The starting design is an 82-residue minibinder that lies against a TonB-dependent receptor-like beta-barrel domain-containing protein from Sphingomonas, possibly just one domain of it. Every structure and change in binding described here is computed, and none is measured.

Target: MLQLWAENGTPMLGLGDRLFKFAGVANVGWDFTGGAQSGTIVDGRFTQYPNCVPFAFSIRNNFDNRGGGVQLNISGNTLTWSYPYPETDKAYKRPNTQFIYGIY

Starting design: GKVRIRITKDSDPSDTLDEILNLKEPNDAAIVKGFLEGAKAAKKRKPFVYNAPPVPKSAISPSSEKLSDRIIAHYAKAPPLQ

Folding the sequences together gives this model.
């Protein structure tokens, strides 16, 4: 169960953990996936439940001087992650990024 | 501002994370925004994707980094493999 409140005690998020079917964590970037510019996570659970929707968001996004972080996209059963810049250009090209994904 | 977060595991209610997130910390802000905007999208039955802006590692306090690790450990269950 996940809950959020504003500083004054006002509820901001009233979703309980009973609304989540699963959640996962992924790490990408040069320490995890090397120089790969993109990749996929294929999971049938993204479309398994008609009353649920998939989600993903990045939470630990290390800086490089180019400002490029990973871009996430979900289509069907597939989460795609990609970096905006070709790896061959610079040493700062695949900042390590952590993201959470799942369904609500 | 500040945001209180609570994560309680169904299998063990005594295993509860209850912390204060500080929106001036980049990781804390990304976590709050990810969950809040995700919940809005879920009410509309829309897929949600949020890409937090990259931040320099030096802008992330050690306490905020440890808090992010704890939140991840309480929130994300390992996907059922197999």
């Amino acid at each position: 169960m996940l809950q959020l409140w504003a500083e004054n005690g006002t509820p901001m998020l009233g979703l309980g953990d009973r609304l989540f079917k699963f959640a996962g964590v992924a790490n990408v970037g040069w320490d995890f996936t090397g120089g790969a510019q993109s990749g996929t996570i294929v999971d049938g659970r993204f479309t398994q439940y008609p009353n649920c929707v998939p989600f993903a968001f990045s939470i630990r996004n290390n800086f490089d001087n180019r400002g490029g972080g990973v871009q996430l996209n979900i289509s069907g059963n597939t989460l795609t992650w990609s970096y905006p810049y070709p790896e061959t250009d610079k040493a700062y090209k695949r900042p390590n990024t952590q993201f959470i994904y799942g369904i609500y | 501002g500040k945001v209180r977060i609570r994560i309680t595991k169904d299998s063990d209610p005594s295993d509860t994370l209850d912390e204060i997130l500080n929106l001036k910390e980049p990781n804390d802000a990304a976590i709050v925004k990810g969950f809040l905007e995700g919940a809005k999208a879920a009410k509309k039955r829309k897929p949600f994707v949020y890409n937090a802006p990259p931040v320099p590692k030096s802008a992330i306090s050690p306490s905020s980094e440890k808090l992010s690790d704890r939140i991840i450990a309480h929130y994300a269950k390992a996907p059922p493999l197999q």

The binder pairs with two target strands, backbone to backbone. Its strand 1 runs along target M1 to E7, and its strand 3 along target P54 to S58. Helix 1 rests I31, F35 and L36 on nonpolar target side chains, while D69 in helix 2 forms a salt bridge with target R60. Each variant is compared with the working design, the best so far, and all edits are to the binder.

What does K2N do? K2, in strand 1, lies against target E7 and shares a backbone hydrogen bond with it.

Prediction: The edit is predicted to be neutral and is not kept. Asparagine preserves the pairing and the contact, suggesting that the positive charge matters little here.

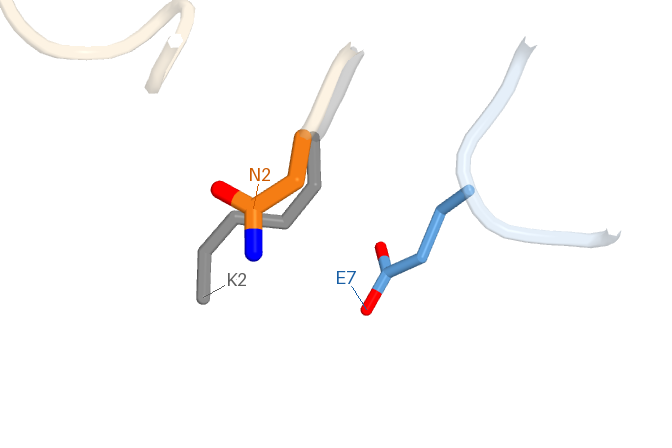
K2N beside target E7, with the old side chain gray, the new one orange and target residues blue. These views use one predicted model apiece and draw its polar contacts as dashes; only those that persist from model to model count as bonds in the text.

How does R45K fare? The binder's loop residue R45 donates a hydrogen bond to the backbone of target N51.

Prediction: Binding is expected to stay about the same, so arginine remains. Lysine only grazes target N51 and V53, and the lost hydrogen bond appears to be worth little.

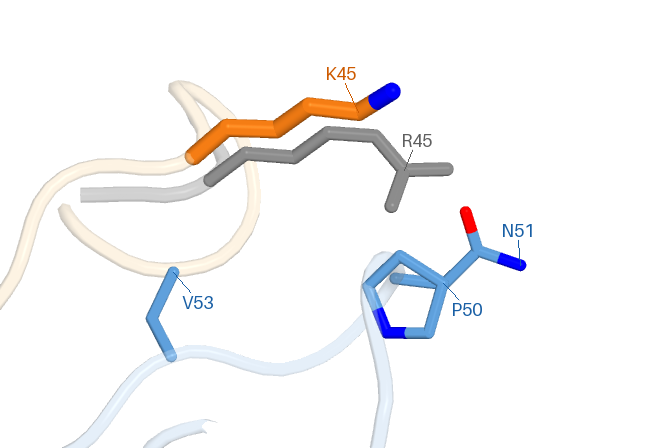
R45K with target P50, N51 and V53.

What follows from V55T? This loop valine makes backbone hydrogen bonds with target N61 and F63.

Prediction: The variant comes out level and is set aside. Threonine has a similar branched shape and keeps the same bonds, which involve only the main chain.

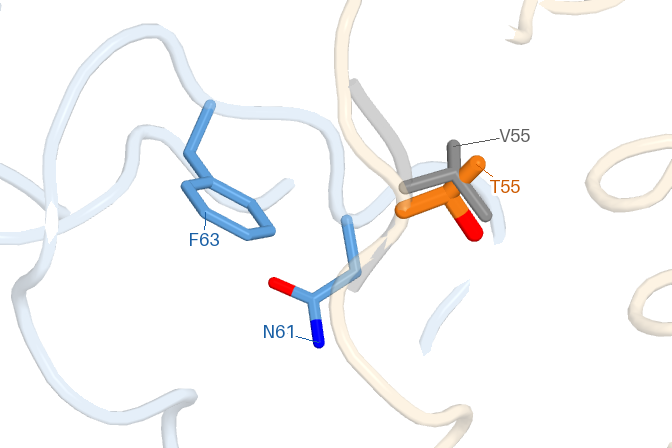
V55T with target N61 and F63.

What happens with A30Y/F48L/K77I? A30 in helix 1 brushes target F57 and S58. F48 in strand 3 pairs with target P54 and A56 and rests on target F55 and F57. K77 in helix 2 has no lasting contact.

Prediction: The variant is predicted to bind worse and is dropped. It cannot be placed reliably on the target. Crowding at position 30 or loss of the ring at 48 could be responsible, but the edits cannot be separated.

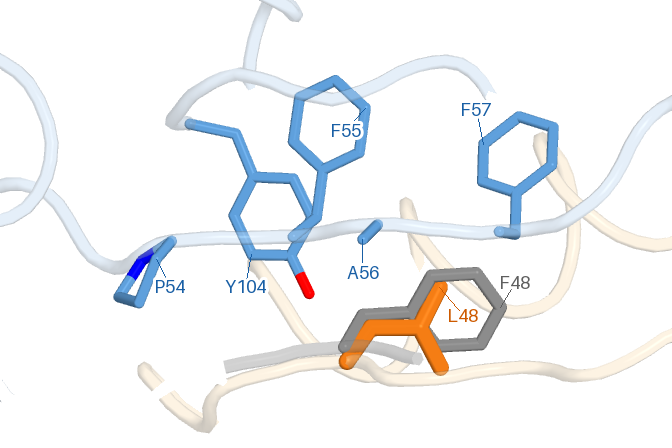
F48L with target P54, F55, A56, F57 and Y104.

How does F35Y compare? F35 projects from helix 1 onto target L2 and F57.

Prediction: The edit is expected to reduce affinity and is discarded. No dependable binding arrangement emerges. The added hydroxyl may be poorly accommodated among nonpolar neighbours, where it would give up water without an obvious new partner.

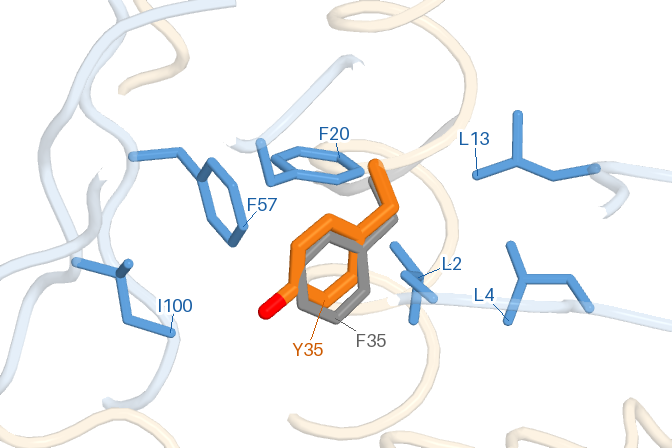
F35Y with target L2, L4, L13, F20, F57 and I100.

What about R45G/Y50F/A59S? Binder R45 bonds to the backbone of target N51. Y50 in strand 3 pairs with target A56 and S58 and lies on target F57. A59, in a loop, makes no regular contact.

Prediction: Together the edits are predicted to be neutral, and none is kept. G45 only skims target V53, and S59 stays clear. F50 retains target A56 and F57 but loses the bond to S58, while binder N27 gains bonds to the target backbone at I59 and N61. The tyrosine hydroxyl seems dispensable, though gains may mask losses.

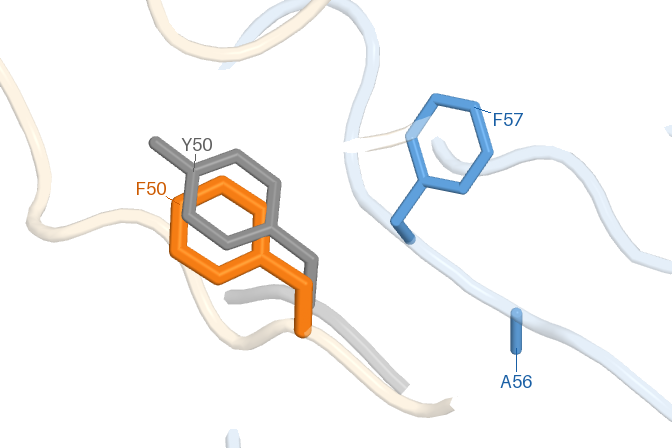
Y50F with target A56 and F57.

What is the effect of E65G? E65, in helix 2, makes only glancing contact with target R60.

Prediction: The variant falls behind in the prediction and is dropped, with its position on the target uncertain. So light a contact hardly explains this. Glycine may loosen the helix, and the edit also removes a negative charge near the target arginine.

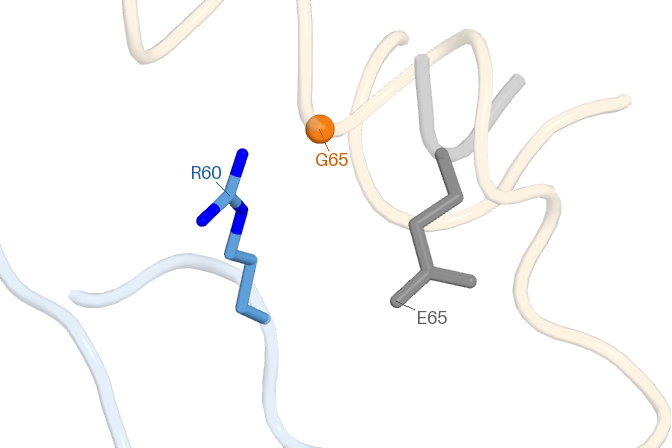
E65G beside target R60.

How does K2R/T8W/P79N fare? In strand 1, K2 pairs with and touches target E7, and T8 makes a backbone bond with target M1. P79, in the binder's tail, has no consistent contact.

Prediction: This variant is predicted to bind far better and becomes the working design. R2 keeps the contacts with target E7. W8 keeps its pairing and spreads its large ring over target M1, Q3 and L15. N79 bonds to the backbone of target M1, touches target L19 and pairs with target F22, helped perhaps by a backbone NH that proline lacks.

Elsewhere, binder E65 and S68 engage target R60, while I72 and Y75 give up some packing. The added surface at 8 and the anchored tail are plausible causes, but no single edit can be credited.

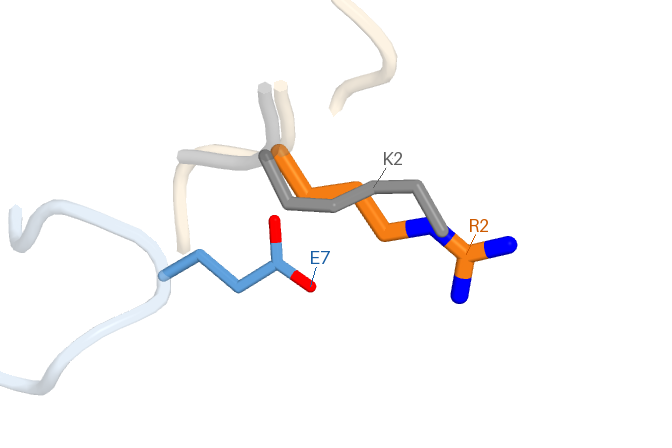
K2R beside target E7.

What does Y50H do? Y50 pairs with target A56 and S58, with its ring against target F57.

Prediction: The edit is predicted to be strongly deleterious and is rejected. The binder no longer has a well-defined placement. Since phenylalanine was tolerated in an earlier combination, the likely problem is histidine's more polar ring in a nonpolar setting.

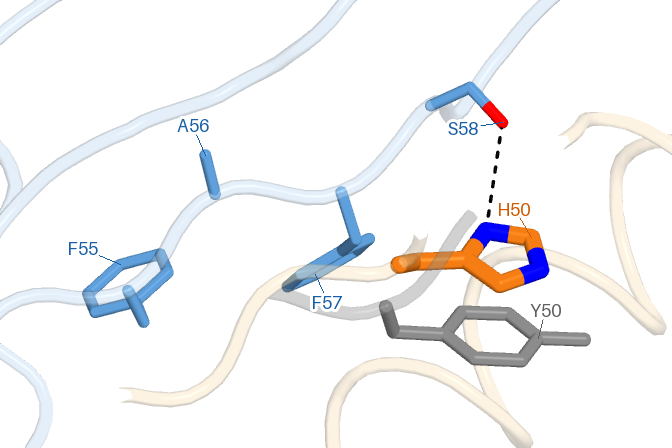
Y50H with target F55, A56, F57 and S58.

What follows from F35L/G38I/N79F? In helix 1, F35 now contacts target L2, F20 and F57, and G38 sits lightly by target F55 and Y104. N79 bonds to the target backbone at M1 and F22 and touches target L19.

Prediction: The combination is predicted to bind worse and is not kept. L35 exchanges target F57 for L4, and I38 reaches target F20, F55, F57 and Y104. F79 still pairs with target F22 and lies against target M1, L2 and L19, but loses the bond to M1. Binder I5, A30 and F48 all shed contacts, so the new bulk may displace existing packing. Which edit is responsible is unclear.

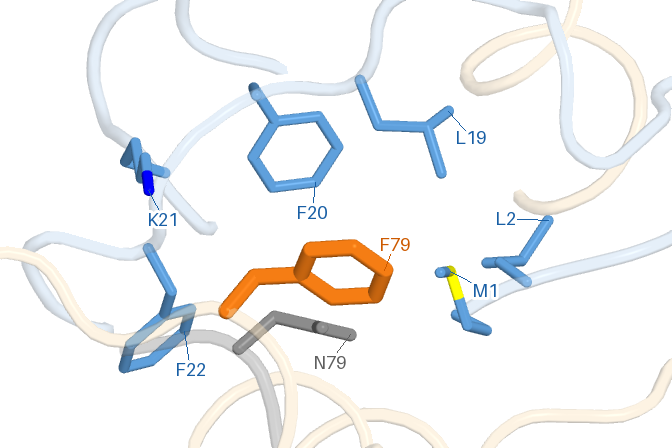
N79F with target M1, L2, L19, F20, K21 and F22.

How does P54T compare? The binder's loop residue P54 rests against target F63 and G69.

Prediction: No real change in affinity is expected, and proline stays. Threonine keeps target F63 and trades G69 for N61. This loop position apparently does not need proline's rigidity.

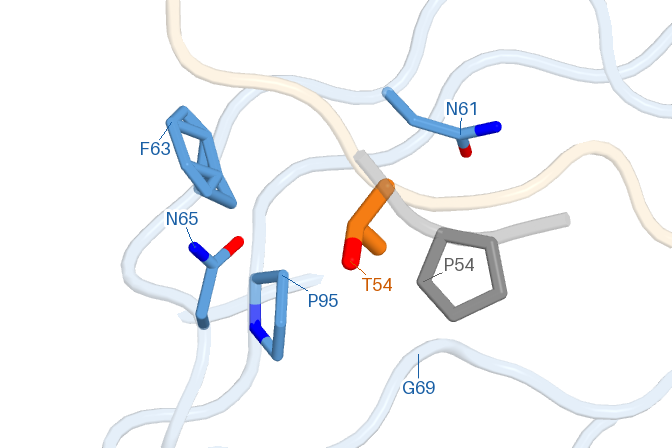
P54T with target N61, F63, N65, G69 and P95.

What happens with L81F? In the tail, L81 nestles among target K21, A23, R45 and I103, and its backbone bonds to target F22 and R45.

Prediction: The variant comes out behind in the prediction, so leucine stays. Phenylalanine reaches target Y49 but loses target A23 and the bond to target R45. Binder E65 and S68 also let go of target R60. The rigid ring probably fits this niche less well than leucine does.

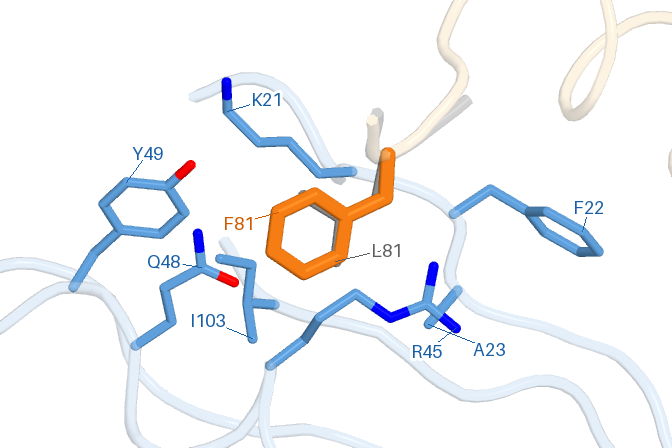
L81F with target K21, F22, A23, R45, Q48, Y49 and I103.

What is the effect of K57R? K57 sits in a loop, just within reach of target N62.

Prediction: The edit is predicted to be neutral and is left out. Arginine extends toward target D31, N62, F63 and N96 but engages none firmly, so its extra reach seems to add little.

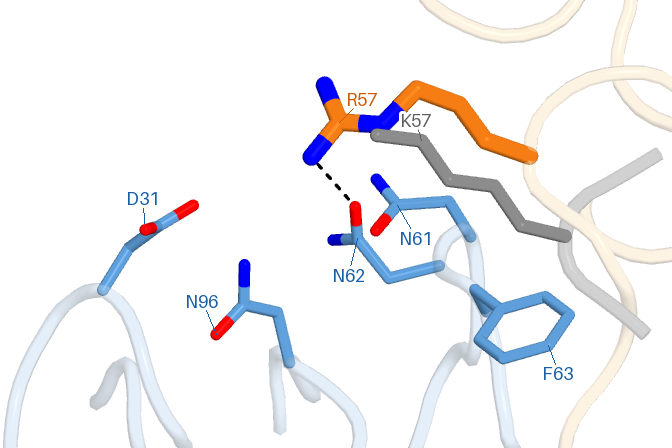
K57R with target D31, N61, N62, F63 and N96.

What about L36F? L36, in helix 1, lies on target L4, M12 and L13.

Prediction: Modelled binding is essentially unchanged, and leucine is retained. Phenylalanine holds target M12 and L13 but loses L4. This patch appears to accept either nonpolar side chain without rewarding the larger.

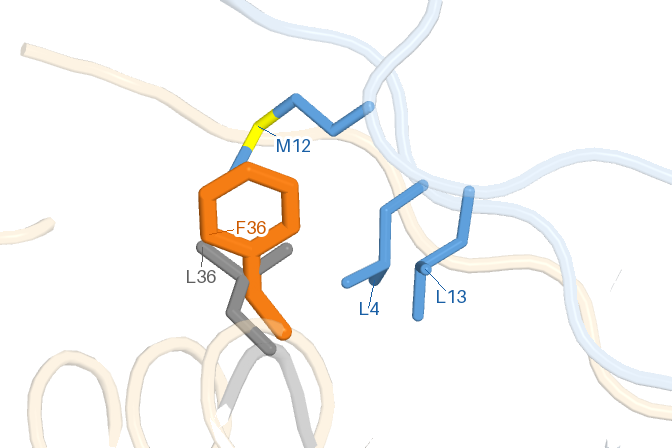
L36F with target L4, M12 and L13.

How does G38P fare? G38, in helix 1, has no side chain and makes only faint contact with target F55 and Y104.

Prediction: The edit is expected to enhance affinity and joins the working design. Proline meets the rings of target F20, F55 and Y104. Nearby, binder E37, A39 and A41 gain contacts, although F35 loses target F57. Proline often disrupts helices, but here its compact ring may fill a gap among aromatics. The bulkier isoleucine fared worse, though only alongside other edits.

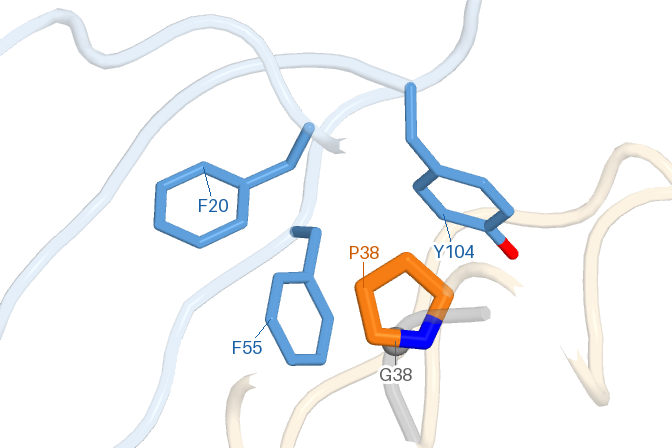
G38P with target F20, F55 and Y104.

What does R2K/P38G/Y50H do? R2 pairs with and touches target E7, and P38 contacts target F20, F55 and Y104. Y50 pairs with target A56 and S58 and lies on target F57.

Prediction: The variant is predicted to bind far worse and is discarded. K2 holds on to target E7, but G38 keeps only a trace of contact with target Y104. H50 stays on target A56 and F57 without the bond to S58. The result fits the single edits at 38 and 50, which favored proline and disfavored histidine, and it says little about position 2.

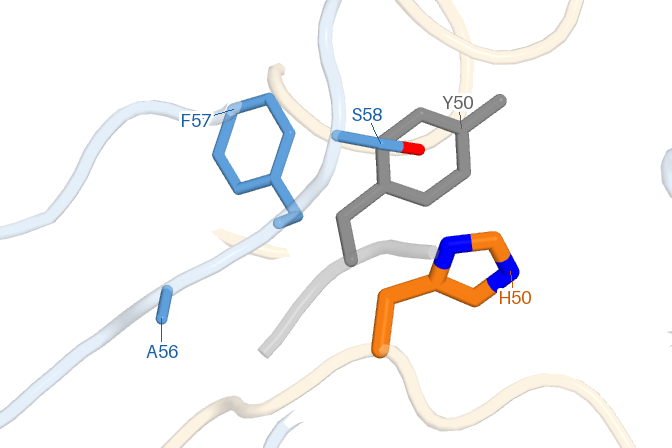
Y50H with target A56, F57 and S58.

How does Y50I compare? The tyrosine in strand 3 bonds to the target backbone at A56 and S58 and leans on target F57.

Prediction: The variant comes out ahead in the prediction and becomes the working design. Isoleucine keeps the backbone bonds and contacts both target F55 and F57. It is nonpolar, and its branching near the backbone suits a strand. Taken with the phenylalanine and histidine variants, this suggests that nonpolar fit matters more here than an aromatic ring.

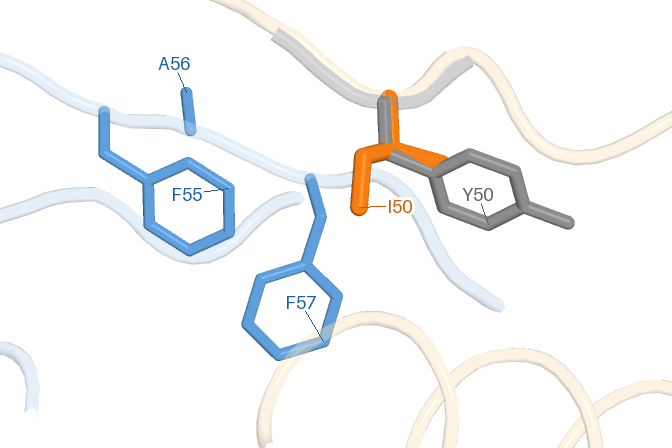
Y50I with target F55, A56 and F57.

The best design overall is K2R/T8W/G38P/Y50I/P79N. It is predicted to bind far better than the start, with a confidently modelled interface.

Final design: GRVRIRIWKDSDPSDTLDEILNLKEPNDAAIVKGFLEPAKAAKKRKPFVINAPPVPKSAISPSSEKLSDRIIAHYAKANPLQ

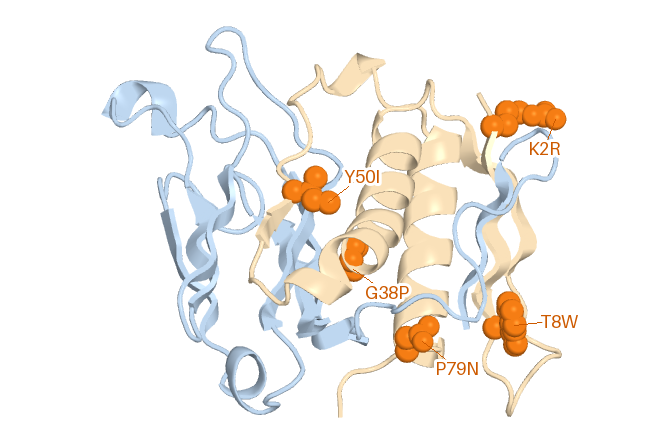
The final complex, with the target pale blue, the binder pale orange and the side chains that differ from the start as orange spheres.

For this target, the predictions favor backbone pairing backed by well-fitted nonpolar side chains. Binder positions 2 to 8 pair with target M1 to E7, positions 48 and 50 with target P54 to S58, and the tail with target F22. Over the target's aromatic patch of F20, F55, F57 and Y104, they favor phenylalanine at 35, compact proline at 38 and branched isoleucine at 50, with F48 left in place. Leucine suits the niche at 81. W8 and N79 add contacts, but their support comes only as a group with R2. Binder E65 and D69 supply acidic side chains near target R60.

Binder positions 36, 45, 54, 55 and 57 tolerate the substitutions tried with no predicted gain. The predictions argue against added polarity at 35, histidine at 50, glycine at 38 or 65, and a bulky ring at 81.